Researcher: The target is a Cupin type-2 domain-containing protein: MSTSATISIVSPAQFDQGTAQTPGCERRAAIAPELNIASAIWGGLFEVGPGSQTGVHHHGEQETIAYVLSGICEIRWGERGETVAKARTGDFIHVPAFLLHMEINPSKQEPFRWVVVRSTATPVVINLPDDAWPTLAVRS

The starting nanobody, numbered sequentially along its chain, is: QVQLQESGGGLVQAGGSLRLSCAASGNTDIIYIMGWYRQAPGKEREFVAAILRDGKTAYADSVKGRFTISRDNAKNTVYLQMNSLKPEDTAVYYCASSSGEYWGQGTQVTVSS

Structure prediction before any mutation:
């Protein structure tokens, strides 16, 4: 094990698959402790399949920056999910600490994918019940 | 505007219990989901528990089975019953709305061995 700082390059074949996901969603770690990379921040890829969505969640104290690689994502927040924005290929997204939000892929045909960076080394995902925003609970 | 005020913190021996309260005032109709968070010295603030207006709940794994969140919508108050307390539960406990816009000032919980 080296005592000097080094650069880590992580190929897709090395990405970790050990994150909790809902059906149709996948998060793969690239820069994370489980890949034996010591870092103050976390980095990975996130994908929401066609017609899929995340649950209502937040990331605790972690702030999140994302960059959209492909597709379109509808993002909802607010006390009942009433605030809506769309993010598209090439957009950057910032999610503040503790902010409840949901990601929805409005496409029935294309996945949406983004690079995700989180401000602390170990991902935090705090999920609420699936119907936390009842007007959105059956959205497909 | 909404104002949140925590109470019920204090010093307790390990294995003991405390009940925290969070009273909400102002335009509370906009508050749908309430939560408890905590921050120990030198650590990041972490999620503890959340409760929806209809009573559904979520808990951090570290407190599941020991802590119970509840709410009284008529009193606009959320409670956190903390049982089987451990020294690692020592922290300032905050209540907050789900939007992240409204936070209480915090109440200290200290668990001695």
């Amino acid at each position: 094990m080296s005592t000097s700082a080094t650069i880590s390059i992580v190929s897709p074949a090395q990405f970790d698959q050990g994150t909790a996901q809902t059906p149709g969603c996948e998060r793969r770690a690239a820069i994370a402790p489980e890949l034996n990379i010591a870092s103050a921040i976390w980095g990975g890829l996130f994908e929401v399949g066609p017609g899929s969505q995340t649950g209502v969640h937040h990331h605790g104290e972690q702030e999140t920056i994302a960059y959209v690689l492909s597709g379109i994502c509808e993002i909802r927040w607010g006390e009942r999910g009433e605030t809506v924005a769309k993010a598209r290929t090439g957009d950057f997204i910032h999610v503040p600490a503790f902010l409840l939000h949901m990601e929805i892929n409005p496409s029935k045909q294309e996945p949406f994918r983004w690079v995700v960076v989180r401000s602390t080394a170990t991902p935090v995902v705090i999920n609420l019940p699936d119907d936390a925003w009842p007007t959105l609970a059956v959205r497909s | 505007q909404v104002q949140l005020q925590e109470s019920g913190g204090g010093l307790v021996q390990a294995g003991g219990s405390l009940r925290l309260s969070c009273a909400a005032s102002g335009n509370t109709d906009i508050i749908y989901i309430m939560g408890w968070y905590r921050q120990a010295p030198g650590k990041e603030r972490e999620f503890v528990a959340a409760i929806l207006r209809d009573g559904k709940t979520a808990y951090a794994d570290s407190v599941k089975g020991r802590f119970t969140i509840s709410r009284d919508n008529a009193k606009n108050t959320v409670y956190l019953q903390m049982n089987s307390l451990k020294p690692e539960d020592t922290a300032v406990y905050y209540c907050a709305s789900s939007s992240g816009e409204y936070w209480g000032q915090g109440t200290q919980v200290t668990v001695s061995s």

Modeller: All structures and binding changes here come from a model's prediction of each variant's interface, not from measurement.

Researcher: What does p.Tyr32Phe + p.Ile33Leu do in the nanobody's CDR1? Tyr32 lies against target Arg80 and Pro134 and hydrogen-bonds with Glu79 and Ala132, while Ile33 rests on target Leu100 and Leu128.

Modeller: Computed binding goes down. The mutant has no reliable placement on the target, so its contacts are unknown. Either the missing hydroxyl or leucine's different branching could be responsible.

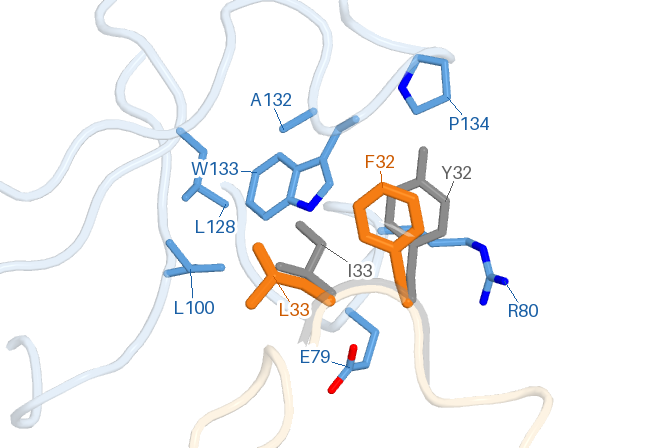
The site of p.Tyr32Phe + p.Ile33Leu is overlaid on the earlier pose, with old side chains gray, new ones orange and target residues, including Arg80 and Leu100, blue. Each close-up shows one of several predicted models, with close polar atoms joined by dashes; the text follows the consensus of the predictions, so the two can differ.

Researcher: What about p.Asp29Tyr + p.Leu52Pro? Binder Asp29 only grazes target Arg80, and Leu52 in CDR2 sits on target Pro129 and Ala132.

Modeller: It comes out behind the starting design in the prediction, with no dependable bound arrangement. Proline may distort CDR2 and give up leucine's packing, though the bulky tyrosine could also contribute.

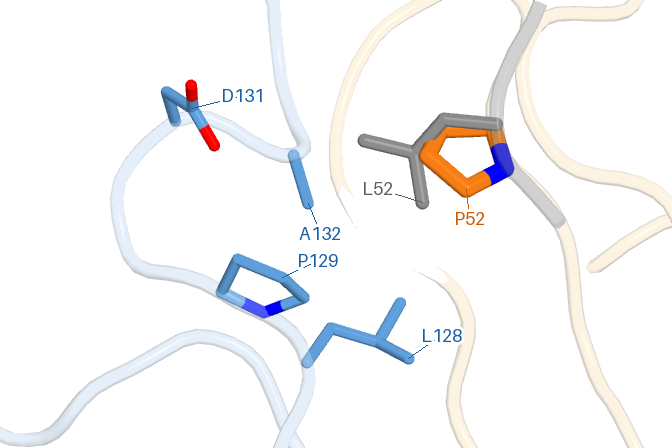
The p.Leu52Pro substitution is shown beside target Pro129 and Ala132.

Researcher: And p.Ile33Leu alone, at the contact with target Leu100 and Leu128?

Modeller: Predicted affinity falls, and the docking is again uncertain. This substitution is therefore unfavorable even with binder Tyr32 intact. Leucine is as large as isoleucine and similarly hydrophobic, which suggests that shape matters here.

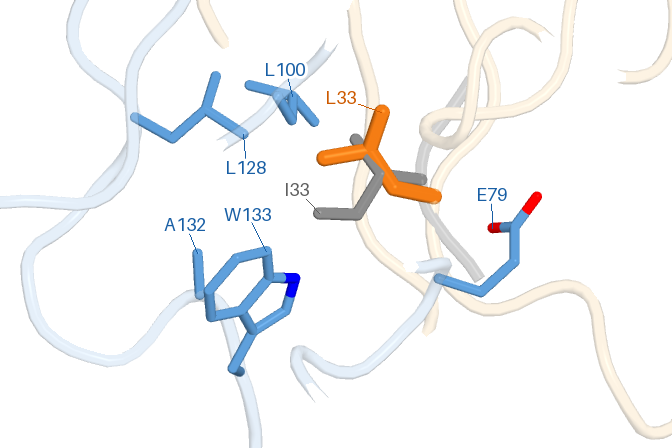
Target Leu100 and Leu128 are drawn around p.Ile33Leu.

Researcher: How does p.Ile33Arg + p.Lys56Tyr fare? Besides that isoleucine, it replaces a CDR2 lysine that touches target Pro129 and forms a salt bridge with target Asp131.

Modeller: The pair is predicted to be deleterious, and no trustworthy contacts emerge. Putting a charge against the target's leucines and removing a salt bridge are both plausible costs.

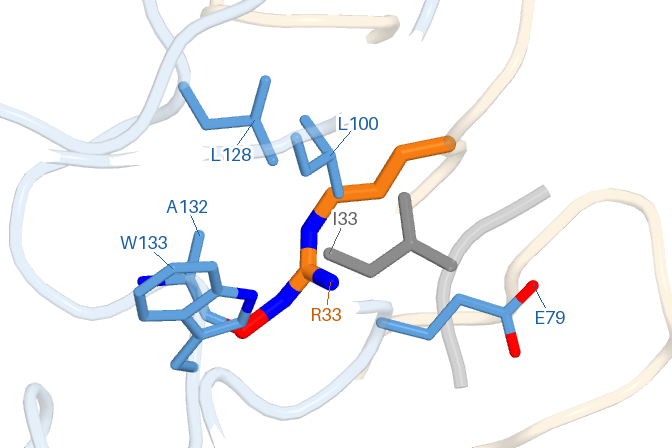
The p.Ile33Arg substitution appears with target Leu100 and Leu128.

Researcher: In CDR3, Ser98 and Ser99 both hydrogen-bond to target Glu79, and Ser98 also meets target Leu100. What happens with p.Ser98Ala + p.Ser99Thr?

Modeller: Computed binding goes up, and this mutant becomes the reference, the design on which new substitutions are made and judged. Binder Ala98 keeps the contact with target Leu100, and Thr99 lies against target Gly78 and Glu79. Several hydrogen bonds to Glu79 drop out, so better nonpolar packing may explain the gain, though neither substitution can be credited alone.

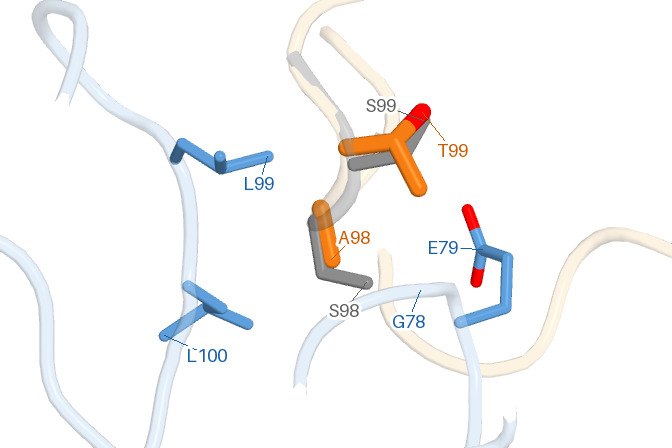
Target Gly78, Glu79 and Leu100 are shown with p.Ser98Ala + p.Ser99Thr.

Researcher: Binder Leu52 now rests only on target Ala132. What does p.Leu52Ile do?

Modeller: Predicted affinity rises, making this the reference. Ile52 reaches both target Pro129 and Ala132. Elsewhere, the backbone of binder Arg45 gains a hydrogen bond to target Glu61, while binder Phe47 leaves target His58. A hydrophobic side chain branched near the backbone seems to suit this nonpolar patch.

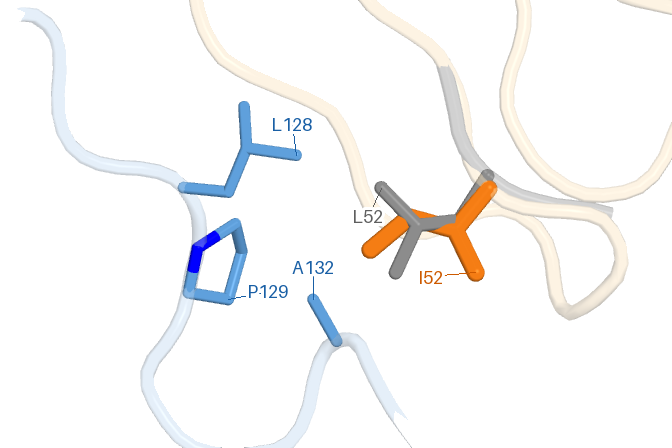
The p.Leu52Ile substitution is drawn with target Leu128, Pro129 and Ala132.

Researcher: What about p.Met34Ile + p.Glu101Gln? Neither original residue has a steady contact with the target.

Modeller: It comes out far ahead in the prediction and is carried forward as the reference. Ile34 makes no steady contact either, and Gln101 just brushes target Glu79. However, binder Tyr32 now meets target Trp133, binder Tyr37 hydrogen-bonds to target His58, and binder Ala58 touches target Leu128. Ile34 might reshape the binding surface from within, or Gln101 might ease repulsion from Glu79.

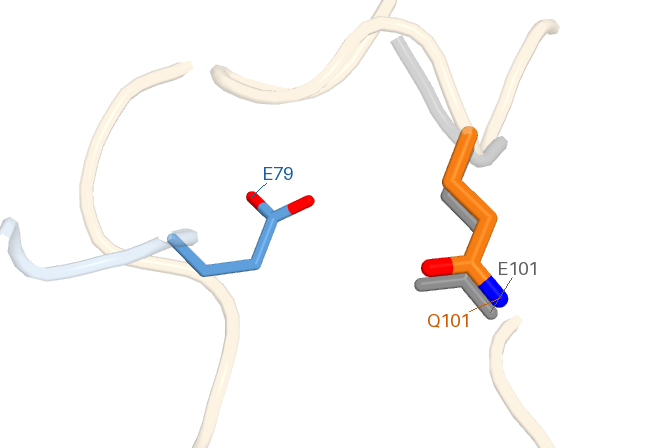
The p.Glu101Gln substitution is shown near target Glu79.

Researcher: And p.Ile52Asn, where isoleucine covers target Pro129 and Ala132?

Modeller: Computed binding goes down. Asn52 hydrogen-bonds to the backbone of target Ala132, which binder Ile33 now also touches, but binder Lys56 loses target Pro129. The polar bond apparently fails to make up for the hydrophobic packing.

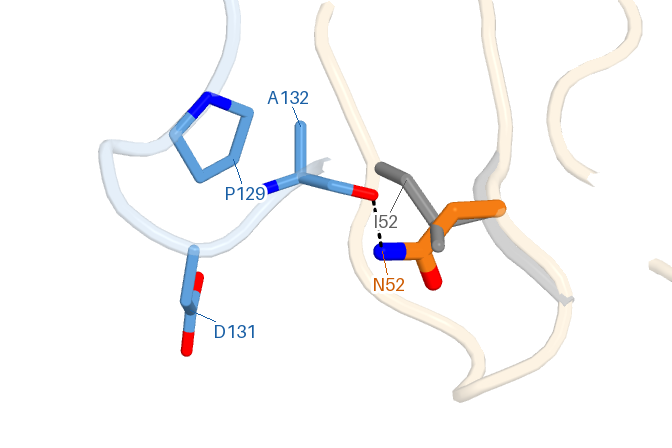
Target Pro129, Asp131 and Ala132 accompany p.Ile52Asn.

Researcher: How about p.Ile52Val + p.Arg53Gln? That shortens the same isoleucine and replaces an arginine lying near the like charge of target Arg80.

Modeller: The pair is predicted to be roughly neutral, so the reference stays. Val52 touches only target Ala132, and Gln53 has no lasting contact. Valine may simply be adequate, or reduced repulsion may offset a small packing loss.

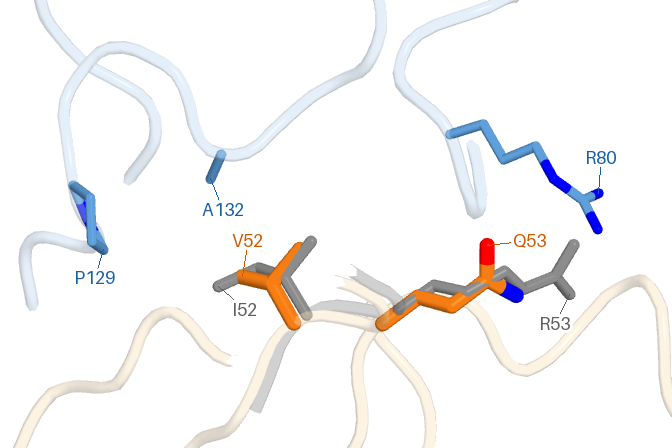
The p.Ile52Val + p.Arg53Gln pair appears with target Arg80, Pro129 and Ala132.

Researcher: What follows from p.Tyr32Arg + p.Ile52Ala? The tyrosine currently lies against target Arg80, Trp133 and Pro134, and the isoleucine against target Pro129 and Ala132.

Modeller: Predicted affinity falls sharply, and the nanobody cannot be placed with confidence. Arginine would bring a positive charge toward target Arg80, while alanine removes most of a packing side chain. Either could be costly.

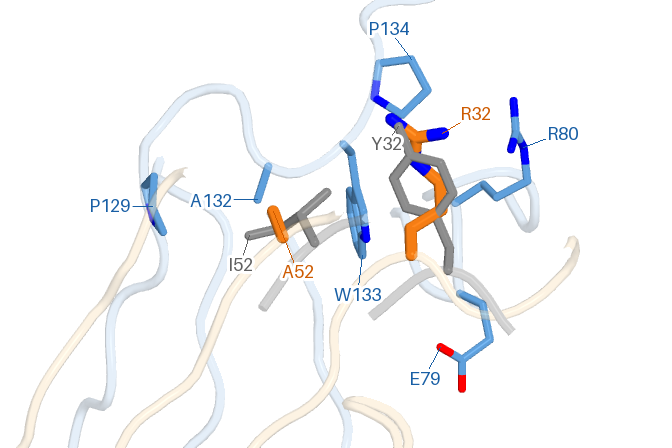
Target Arg80, Pro129, Ala132 and Trp133 are drawn around p.Tyr32Arg + p.Ile52Ala.

Researcher: And p.Thr57Asn + p.Gln101Glu? Binder Thr57 and Gln101 only skim target Pro129 and Glu79, respectively.

Modeller: Computed binding is about level, and the reference is unchanged. Asn57 still skims target Pro129, and Glu101 puts a negative charge near target Glu79. Since restoring glutamate seems to cost little, p.Met34Ile probably supplies the earlier large gain, unless Asn57 is compensating here.

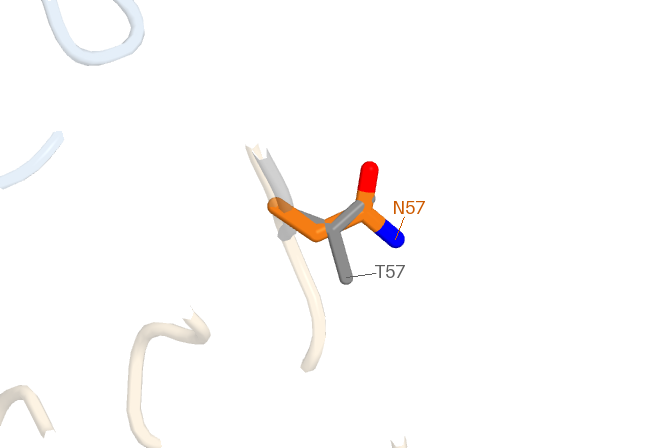
The p.Thr57Asn substitution is shown with no target residue close enough to draw.

Researcher: What does p.Ile52Thr + p.Lys56Arg do? Both original residues touch target Pro129, with the isoleucine also on target Ala132 and the lysine on target Asp131.

Modeller: This mutant comes out far behind in the prediction. Arg56 makes a salt bridge to target Asp131 and hydrogen bonds to the backbone there and at Ala132. Yet neither new residue reaches target Pro129, and binder Tyr32 loses target Trp133. The lost nonpolar contact may outweigh the added polar bonds.

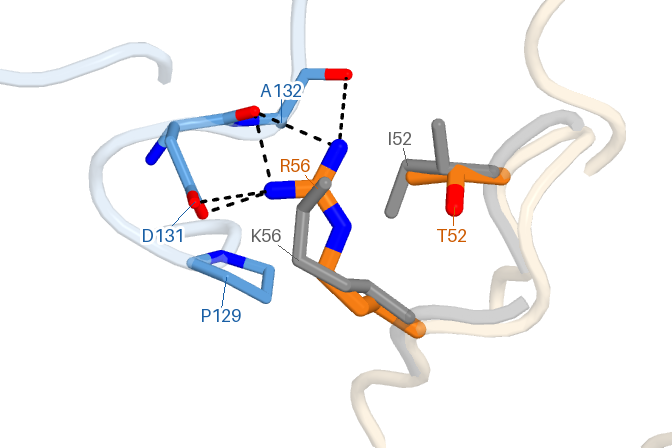
The p.Ile52Thr + p.Lys56Arg pair is drawn beside target Pro129, Asp131 and Ala132.

Researcher: What about p.Ile33Val + p.Thr99Ser? Binder Ile33 sits on target Leu100 and Leu128. In the current reference, Thr99 contacts target Gly78 and also hydrogen-bonds to Glu79.

Modeller: It is predicted to be strongly deleterious. Val33 retains both leucines and Ser99 retains the hydrogen bonds, but the Gly78 contact goes. Farther away, binder Tyr37 and Arg45 lose their polar links to target His58 and Glu61. Trimming these side chains may shift how the whole nanobody sits.

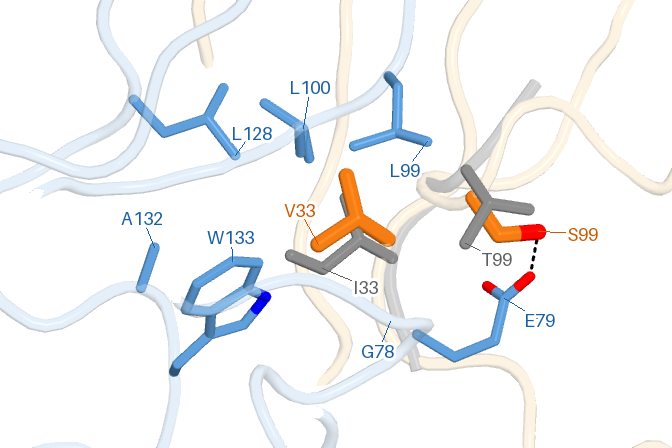
Target Gly78, Glu79, Leu100 and Leu128 are shown with p.Ile33Val + p.Thr99Ser.

Researcher: And p.Lys56Arg + p.Thr99Gln, changing the lysine on target Pro129 and Asp131 and the threonine on target Gly78 and Glu79?

Modeller: Computed binding goes down steeply. Arg56 again pairs with target Asp131 and misses Pro129, while Gln99 hydrogen-bonds to the target backbone at Gly78 and Leu100. Binder Tyr32 trades target Trp133 for Glu79, and binder Ile33 and Tyr37 lose their links to target Leu100 and His58. The longer side chains may displace their neighbors, but their effects cannot be separated.

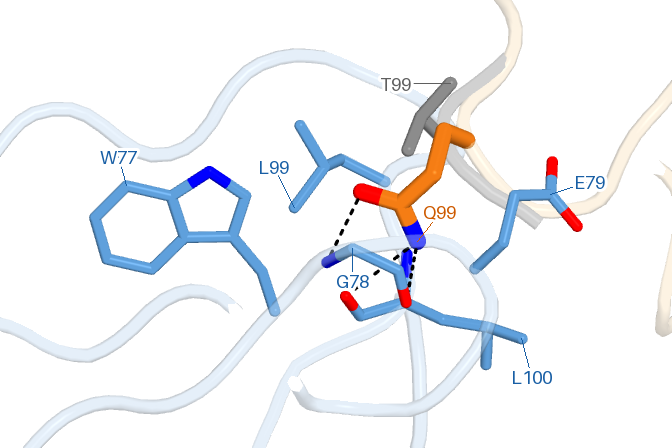
The p.Thr99Gln substitution appears with target Gly78, Glu79 and Leu100.

Researcher: How does p.Tyr32Phe + p.Ala98Thr fare? The tyrosine meets target Arg80, Trp133 and Pro134. The alanine nestles against target Glu79 and Leu100, bonding to both through its backbone.

Modeller: Predicted affinity falls a long way. Phe32 keeps the ring's partners and adds target Glu79, and Thr98 still bonds to target Glu79 and Leu100. However, binder Ile33, Glu44 and Ser97 lose contacts with target Leu100, Glu61 and Glu79, respectively. Threonine may crowd a tight spot, although the missing tyrosine hydroxyl could matter too.

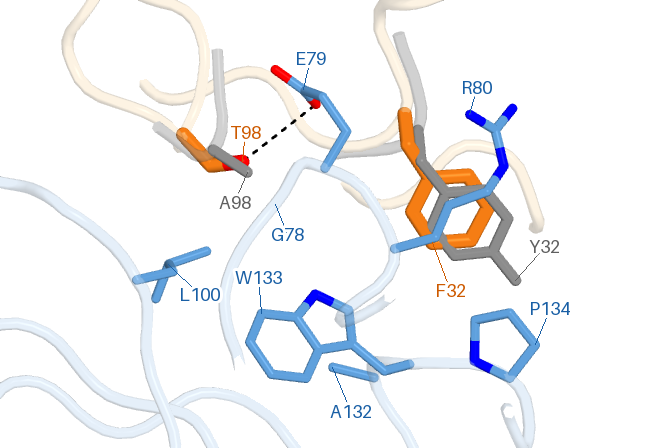
Target Glu79, Arg80, Leu100 and Trp133 are drawn with p.Tyr32Phe + p.Ala98Thr.

Researcher: What about p.Ile31Asn + p.Ala98Met? It replaces that same alanine and an isoleucine that hardly reaches target Glu79.

Modeller: The prediction puts it far behind the reference. Asn31 remains peripheral, while Met98 loses alanine's packing and backbone bonds and only brushes target Glu79. Binder Tyr32 exchanges target Trp133 for Glu79 and Ala132, and binder Ala58 leaves target Leu128. Methionine is probably too large to let CDR3 approach closely, though Asn31 may share the blame.

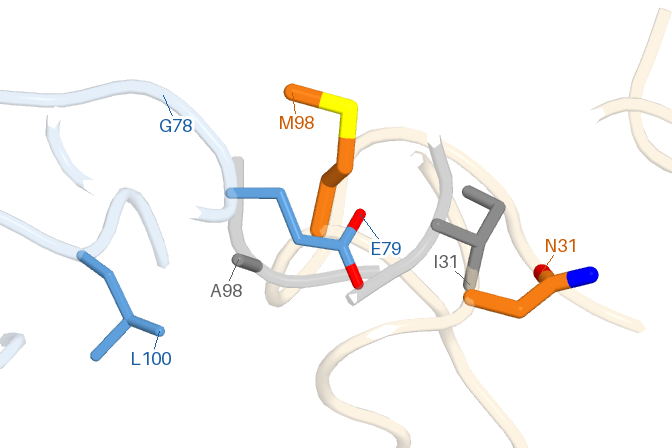
The p.Ile31Asn + p.Ala98Met pair is shown near target Gly78, Glu79 and Leu100.

Researcher: And p.Thr57Ile, where threonine makes only glancing contact with target Pro129?

Modeller: Predicted affinity is essentially unchanged, and the reference stays. Ile57 is just as marginal a contact, suggesting that this position lies too far out for added hydrophobicity to help.

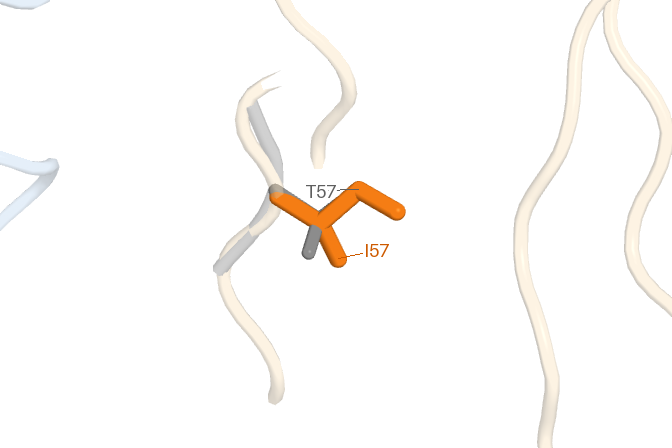
The p.Thr57Ile substitution appears without target residues, none being near enough to draw.

Researcher: Which design is best overall?

Modeller: The one carrying p.Met34Ile + p.Leu52Ile + p.Ser98Ala + p.Ser99Thr + p.Glu101Gln, which has a confidently modelled interface and comes out far ahead of the start in the prediction: QVQLQESGGGLVQAGGSLRLSCAASGNTDIIYIIGWYRQAPGKEREFVAAIIRDGKTAYADSVKGRFTISRDNAKNTVYLQMNSLKPEDTAVYYCASATGQYWGQGTQVTVSS

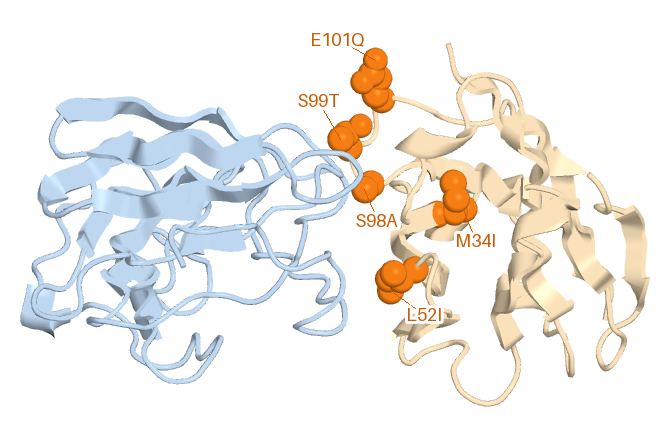
The whole final complex shows the target in pale blue and the binder in pale orange, with side chains that differ from the start as orange spheres.

Researcher: So what does this target want from a binder?

Modeller: The predictions favor a close fit against its loops. In CDR3, that means small Ala98 and compact Thr99 against target Gly78, Glu79 and Leu100, with binder Ser97 adding a hydrogen bond to Glu79. In CDR1, they favor aromatic Tyr32 against target Arg80, Trp133 and Pro134, and Ile33 on target Leu100 and Leu128, with binder Ile34 probably helping indirectly. In CDR2, they favor branched, hydrophobic Ile52 on target Pro129 and Ala132, and Lys56 along target Pro129 and Asp131.

The framework contacts are never varied, but binder Tyr37, Arg45 and Trp103 gather around target Phe98, with polar links to target His58 and Glu61 nearby. Binder position 57 looks tolerant, and so, less certainly, do 53 and 101.

The predictions disfavor leucine at binder position 33 and asparagine at 52. With less certainty, because the substitutions come in pairs, they also disfavor bulk at 98, replacing Tyr32 or Thr99, and arginine at 33 or 56. In these mutants, an extra hydrogen bond or salt bridge does not improve computed binding when the surrounding packing is lost.